Client: The target is ATP synthase subunit delta from Myxococcia: MKSASVRVARRYARAVAQLCEAGNDGALVRATLDAVVAAMQGVPDALPYLANPTVPIADRRQVVTSVLDACNAQGTARNLVLLLLDKGRIAALPTVHREFNALLDLKTGRVEGSVAAAAALGEPALARLQALLGRMVGKQVLLTSSVDPDLIGGLVVRIGNTVYDASVANQLARLRQTLTAA

The starting minibinder is: MSKEAKKEYDKAVKAYKESIKTGDNDAFFKQAEKAKKALKKDIWKLHEKKLSNDDDDDDDEELEKEINKQLRFLSQINNMVNERELVEFANQ

Modelled complex:
Amino acid sequence: MKSASVRVARRYARAVAQLCEAGNDGALVRATLDAVVAAMQGVPDALPYLANPTVPIADRRQVVTSVLDACNAQGTARNLVLLLLDKGRIAALPTVHREFNALLDLKTGRVEGSVAAAAALGEPALARLQALLGRMVGKQVLLTSSVDPDLIGGLVVRIGNTVYDASVANQLARLRQTLTAA
Amino acid sequence: MSKEAKKEYDKAVKAYKESIKTGDNDAFFKQAEKAKKALKKDIWKLHEKKLSNDDDDDDDEELEKEINKQLRFLSQINNMVNERELVEFANQ
Repeated sequence: MKSASVRVARRYARAVAQLCEAGNDGALVRATLDAVVAAMQGVPDALPYLANPTVPIADRRQVVTSVLDACNAQGTARNLVLLLLDKGRIAALPTVHREFNALLDLKTGRVEGSVAAAAALGEPALARLQALLGRMVGKQVLLTSSVDPDLIGGLVVRIGNTVYDASVANQLARLRQTLTAA
Repeated sequence: MSKEAKKEYDKAVKAYKESIKTGDNDAFFKQAEKAKKALKKDIWKLHEKKLSNDDDDDDDEELEKEINKQLRFLSQINNMVNERELVEFANQ
């Protein structure tokens, strides 16, 4: 009984997590769902009311949209909540939220990489690069910095099997490709 | 891909190529956000259909294949954005 309810919630959570991974917006969606769930749970009668099939759907939708508007819920988070309401599964929202957060927590973590630059990166620049890459990959990025005398300018980052090449040589090669493709 | 998503995706690719030529990424970043919004809308609609289909695994498999196809377009836009952001950092 309980495992079947969690199984349904996991289906919704996986759909949201998959979209967030590809859209690189998991942190935003998590923060939004945190606020919506908190708002609904902060009023003890809210979820029982929204889950009550004897209440007209239009009335329940108005309450849900008011909560969503108050939380500035847009996009995927808004769509999830409205779908759960429309399918008569709004009572599962806290469970979907917990399962979604668990899926995101499995993907967060620490990853190591390297950066080669034409000139030494100072500590502030390295920290900013690590923050930028962290947003890109959704993990805490720890970089080992080196100087490559063969680089004219720019940098090359390696994280796992992925290479992010922002060297001047590559930038010029990309410009050349764009001009000849026209 | 819906007509809206294809239109916004094609505009984003065009703006991306222009940003490489000019070094100015602002128009591309704006267009990339529009393309991602349109693609996410399409992908969510496919998920809605899949979540409604409790009974037929063949329909779920076909929907999953289409979802993965659309997710690749979304990933391509994100990769372009990541590239341009790193280039901006590198050129400071």

Consultant: Every structure and binding effect here comes from computation, not experiment.

Client: What about K21R+E48A? Binder K21 touches target L175, T178 and L179, and binder E48 touches target L83.

Consultant: Predicted binding is about unchanged, so the starting design stays. R21 loses target L179, while A48 still reaches L83.

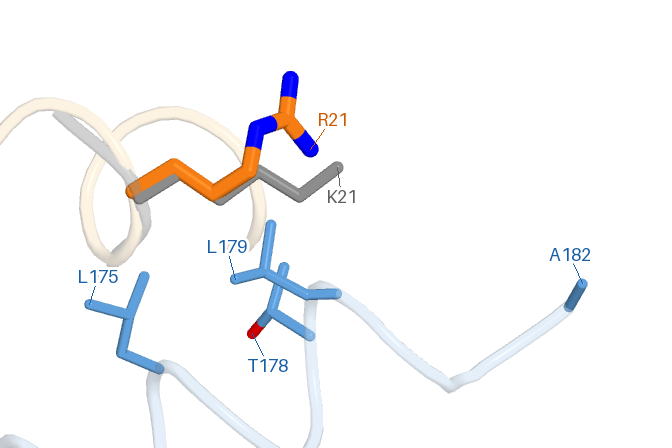
K21R near target L175, T178 and L179, with the old side chain gray, the new one orange and target residues blue. Here and below, any dashes link polar atoms that lie close in one sampled model; the discussion ignores those that don't recur across predictions.

Client: And L71Q, in helix 3? The leucine lies against target Q18, L19 and A22.

Consultant: This mutant is predicted to bind more tightly and becomes the best design so far. Q71 keeps target Q18 and A22 but loses L19. Its amide may suit the polar Q18.

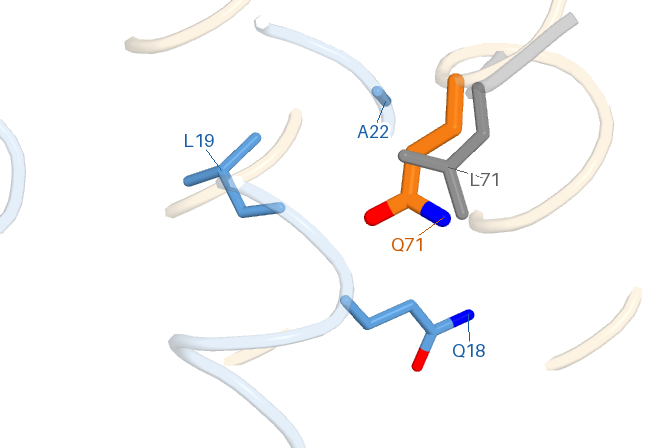
L71Q beside target Q18, L19 and A22.

Client: What of I43L+E48G+L51V+N82S? On the target, I43 touches L19, E48 touches L83, L51 spans R11, Y12 and A15, and N82 meets M136.

Consultant: The modelled interaction gets far weaker. V51 loses target A15, and G48 only grazes target L83. Glycine and valine may also destabilize helix 2, though no mutation is isolated.

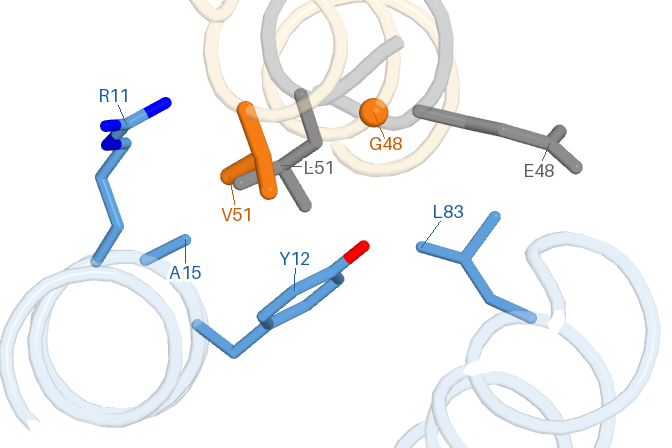
L51V and E48G with target R11, Y12, A15 and L83.

Client: How does D55E fare? This loop aspartate just brushes target R11.

Consultant: It performs about the same in silico and is not kept. E55 makes no lasting contact, suggesting a peripheral position.

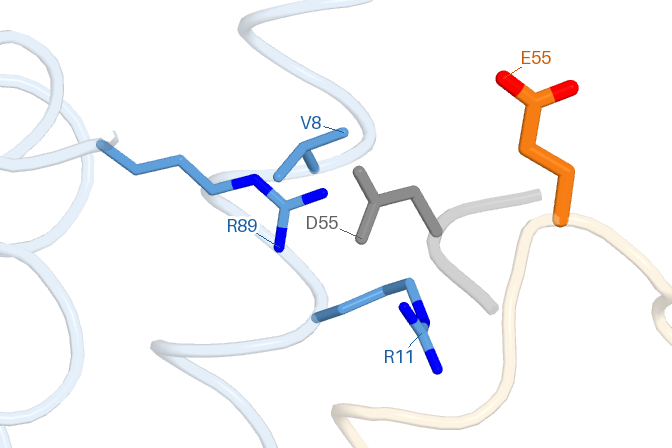
D55E near target V8, R11 and R89.

Client: And D55E+E85Q? D55 skims target R11, while E85 rests on target L132.

Consultant: Predicted binding hardly moves, so neither is kept. Q85 retains its contact. E55 now touches target R11 and forms a salt bridge with R7, apparently to little effect.

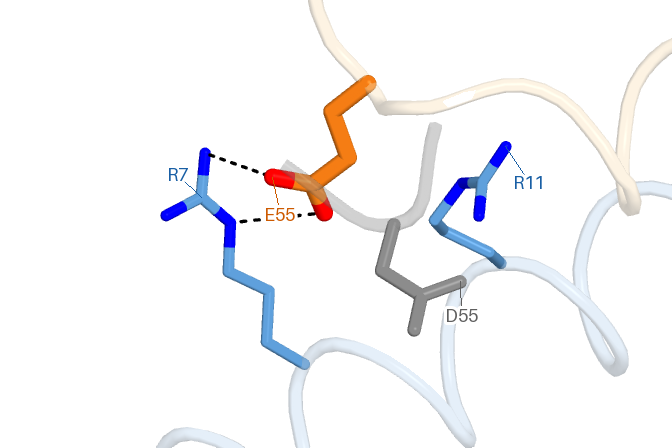
D55E near target R7 and R11, with the old binder laid onto the new pose.

Client: What about I43M+L51R+L74S+E85D? In order, the old residues touch target L19; R11, Y12 and A15; A22 and G23; and L132.

Consultant: That mutant is a poorer predicted binder. R51 loses target A15 and brings a positive charge near target R11, while S74 loses target G23. Replacing two leucines with polar residues plausibly costs packing, but the mutations cannot be separated.

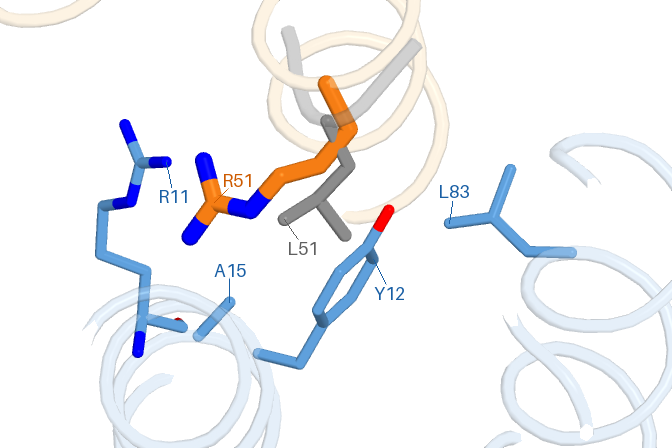
L51R among target R11, Y12, A15 and L83.

Client: And W44Y? This helix 2 tryptophan contacts target V16, L19, N79, L80 and L83.

Consultant: It is predicted to impair binding. Tyrosine keeps only target L19 and N79, so this largely hydrophobic patch seems to need the bigger indole ring.

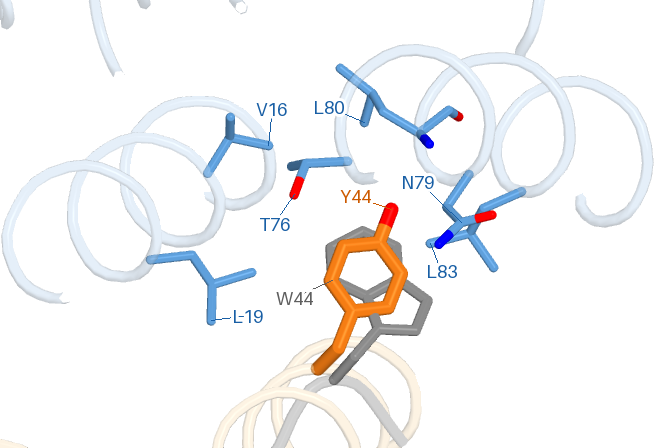
W44Y with target V16, L19, N79, L80 and L83.

Client: What does I20V do in helix 1, where I20 leans on target R174?

Consultant: The modelled interaction is essentially unchanged, and I20 stays. Valine makes the same contact, so the extra carbon appears dispensable.

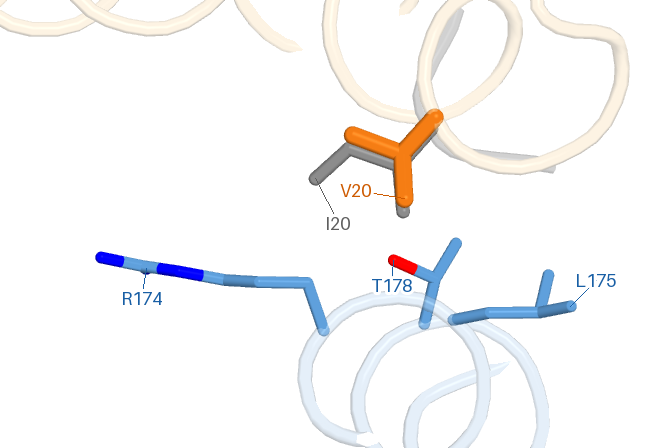
I20V beside target R174, L175 and T178.

Client: How about K21A+H47I+D55E+E64Q? K21 touches target T178 and L179, H47 touches target A15 and Q18, D55 grazes target R11, and E64 has no stable partner.

Consultant: It outperforms the L71Q design in silico, and all four mutations carry forward. I47 lies against target A15 and L19, and binder Q64 and Q71 both hydrogen-bond to target Q18. A21 and E55 make only marginal contact. The nonpolar packing and new hydrogen bonds are likely contributors, though neither is isolated.

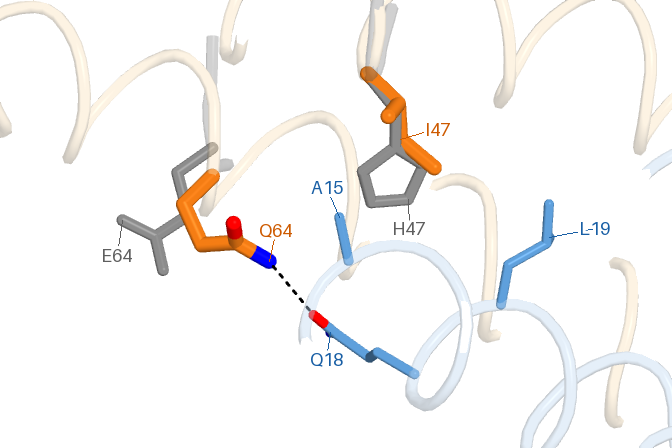
H47I and E64Q with target A15, Q18 and L19.

Client: And I47S+D54E? I47 covers target A15 and L19, and D54 forms a salt bridge with target R89.

Consultant: This mutant is predicted to bind far more weakly. E54 keeps the bridge, whereas S47 has no consistent contact. Lost hydrophobic packing at 47 is the likelier cause, though D54E may contribute.

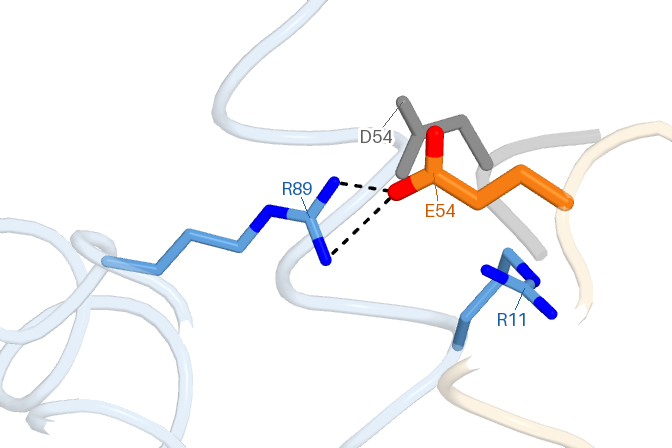
D54E near target R11 and R89.

Client: What of A21V+E83D? A21 scarcely reaches target L175 and T178, and E83 pairs with target R174.

Consultant: Predicted binding stays level, so neither is adopted. D83 preserves the salt bridge, and V21 contacts target L175, T178 and L179. Packing there seems to add little.

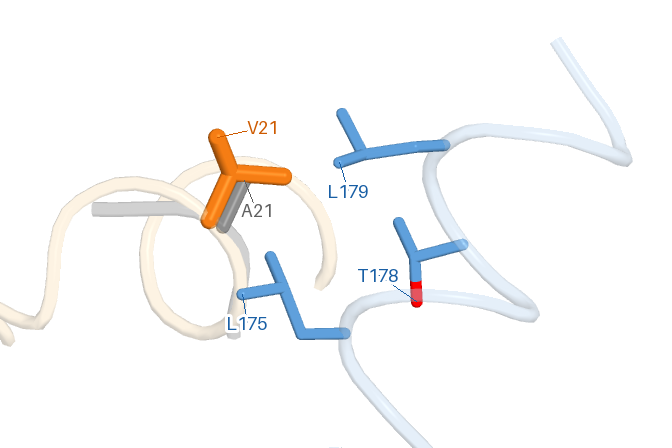
A21V beside target L175, T178 and L179.

Client: And I20L+N82S? I20 touches target R174, and N82 touches target M136.

Consultant: There is no real change in silico, and the best design so far stands. S82 keeps its contact while L20 only skims the target, again suggesting that helix 1 matters little.

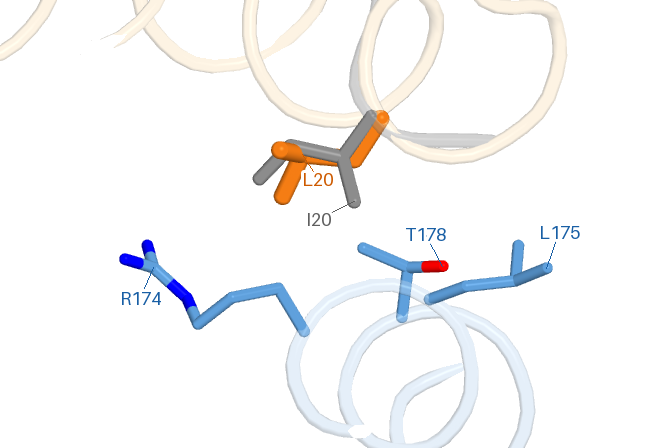
I20L near target R174, L175 and T178.

Client: What about Q71L+N78T? Q71 touches target Q18 and A22 and hydrogen-bonds to the former. N78 hydrogen-bonds to the backbone of target A22 and G23.

Consultant: The pair is predicted to improve binding and is carried forward. L71 gives up the hydrogen bond but regains target L19, and T78 bonds only to target A22. Position 71 is thus back to leucine. Perhaps binder Q64 now satisfies target Q18, or perhaps T78 supplies the gain.

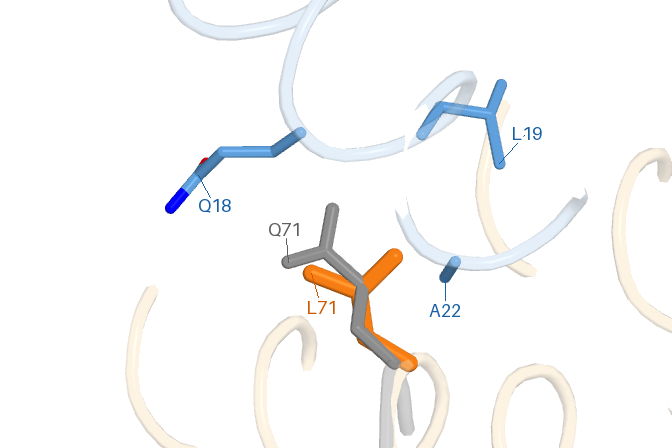
Q71L beside target Q18, L19 and A22.

Client: And T78V+L86Q? T78 bonds to the backbone of target A22, while L86 sits against target L155, Y164 and A166.

Consultant: The modelled interaction gets stronger, so both are kept. The pose shifts, V78 rests on target G23, Q86 has no lasting contact, and binder Y16 and I20 leave target R174. Valine may suit the new seating, but the contacts, mostly losses, do not explain the gain.

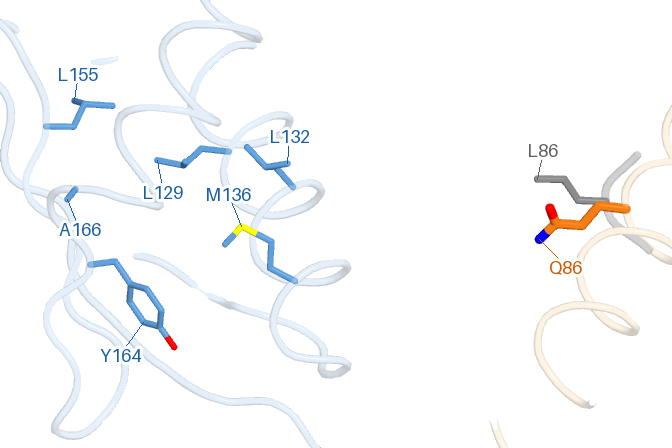
L86Q with target L155, Y164, A166 and nearby residues.

Client: How does L71I+S75N do? L71 touches target Q18, L19 and A22, and S75 brushes that same A22.

Consultant: It underperforms the best design so far in silico. The pose moves, and N75 meets target A22, but I71 loses target L19. Isoleucine's branching may fit less well, although the shift and the second mutation cloud the cause.

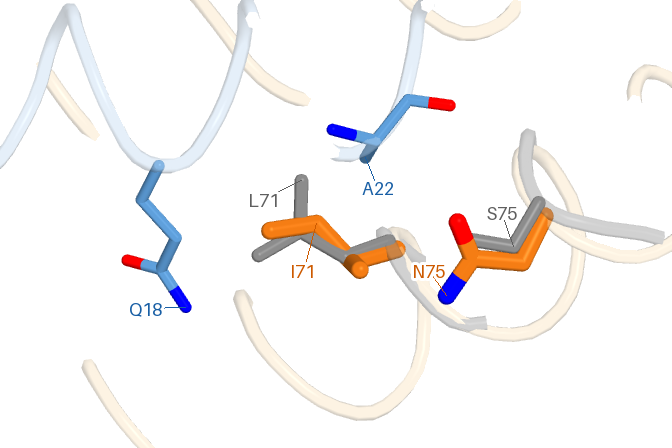
L71I and S75N near target Q18 and A22, with the old binder laid onto the new pose.

Client: And K40W+Q64T? K40 forms a salt bridge with target D25, and Q64 hydrogen-bonds to target Q18.

Consultant: This is a far poorer predicted binder. W40 touches target L19 but cannot form the bridge, and T64 meets target Q18 through a backbone hydrogen bond. The pose shifts, and binder W44 trades target V16 and L80 for L19 and T76. Both the lost charge pair and the displaced W44 could matter.

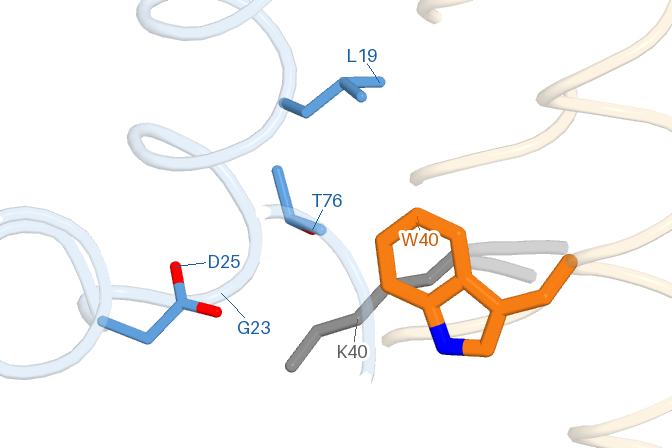
K40W among target L19, G23, D25 and T76.

Client: Which design is best overall?

Consultant: The one carrying K21A+H47I+D55E+E64Q+N78V+L86Q, which is predicted to bind far more tightly than the start, with a confidently modelled interface: MSKEAKKEYDKAVKAYKESIATGDNDAFFKQAEKAKKALKKDIWKLIEKKLSNDEDDDDDEELQKEINKQLRFLSQIVNMVNEREQVEFANQ

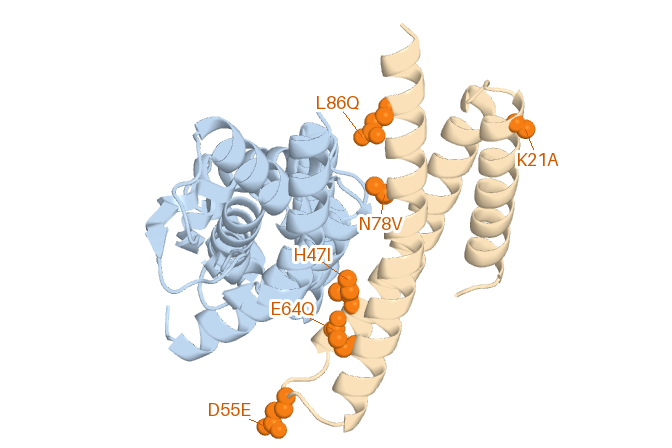
The final complex, with the target pale blue, the binder pale orange and side chains that differ from the start as orange spheres.

Client: What does this target want from a binder?

Consultant: The predictions favor hydrophobic packing from binder helix 2: tryptophan at 44 against target V16, N79, L80 and L83, with aliphatic I43, I47 and L51 along target L19, A15, Y12 and R11. From helix 3, L71, L74 and V78 extend that surface to target A22 and G23.

Around this core they favor matched polar partners: binder K40 with target D25, binder Q64 with target Q18, and binder D54 with target R89. Binder positions 20, 21 and 55 appear tolerant.

They disfavor shrinking W44 to tyrosine. Judging from combined mutations, they also disfavor a small polar residue at 47 or 74, glycine at 48, valine or arginine at 51, isoleucine at 71, and a bulky aromatic replacing K40.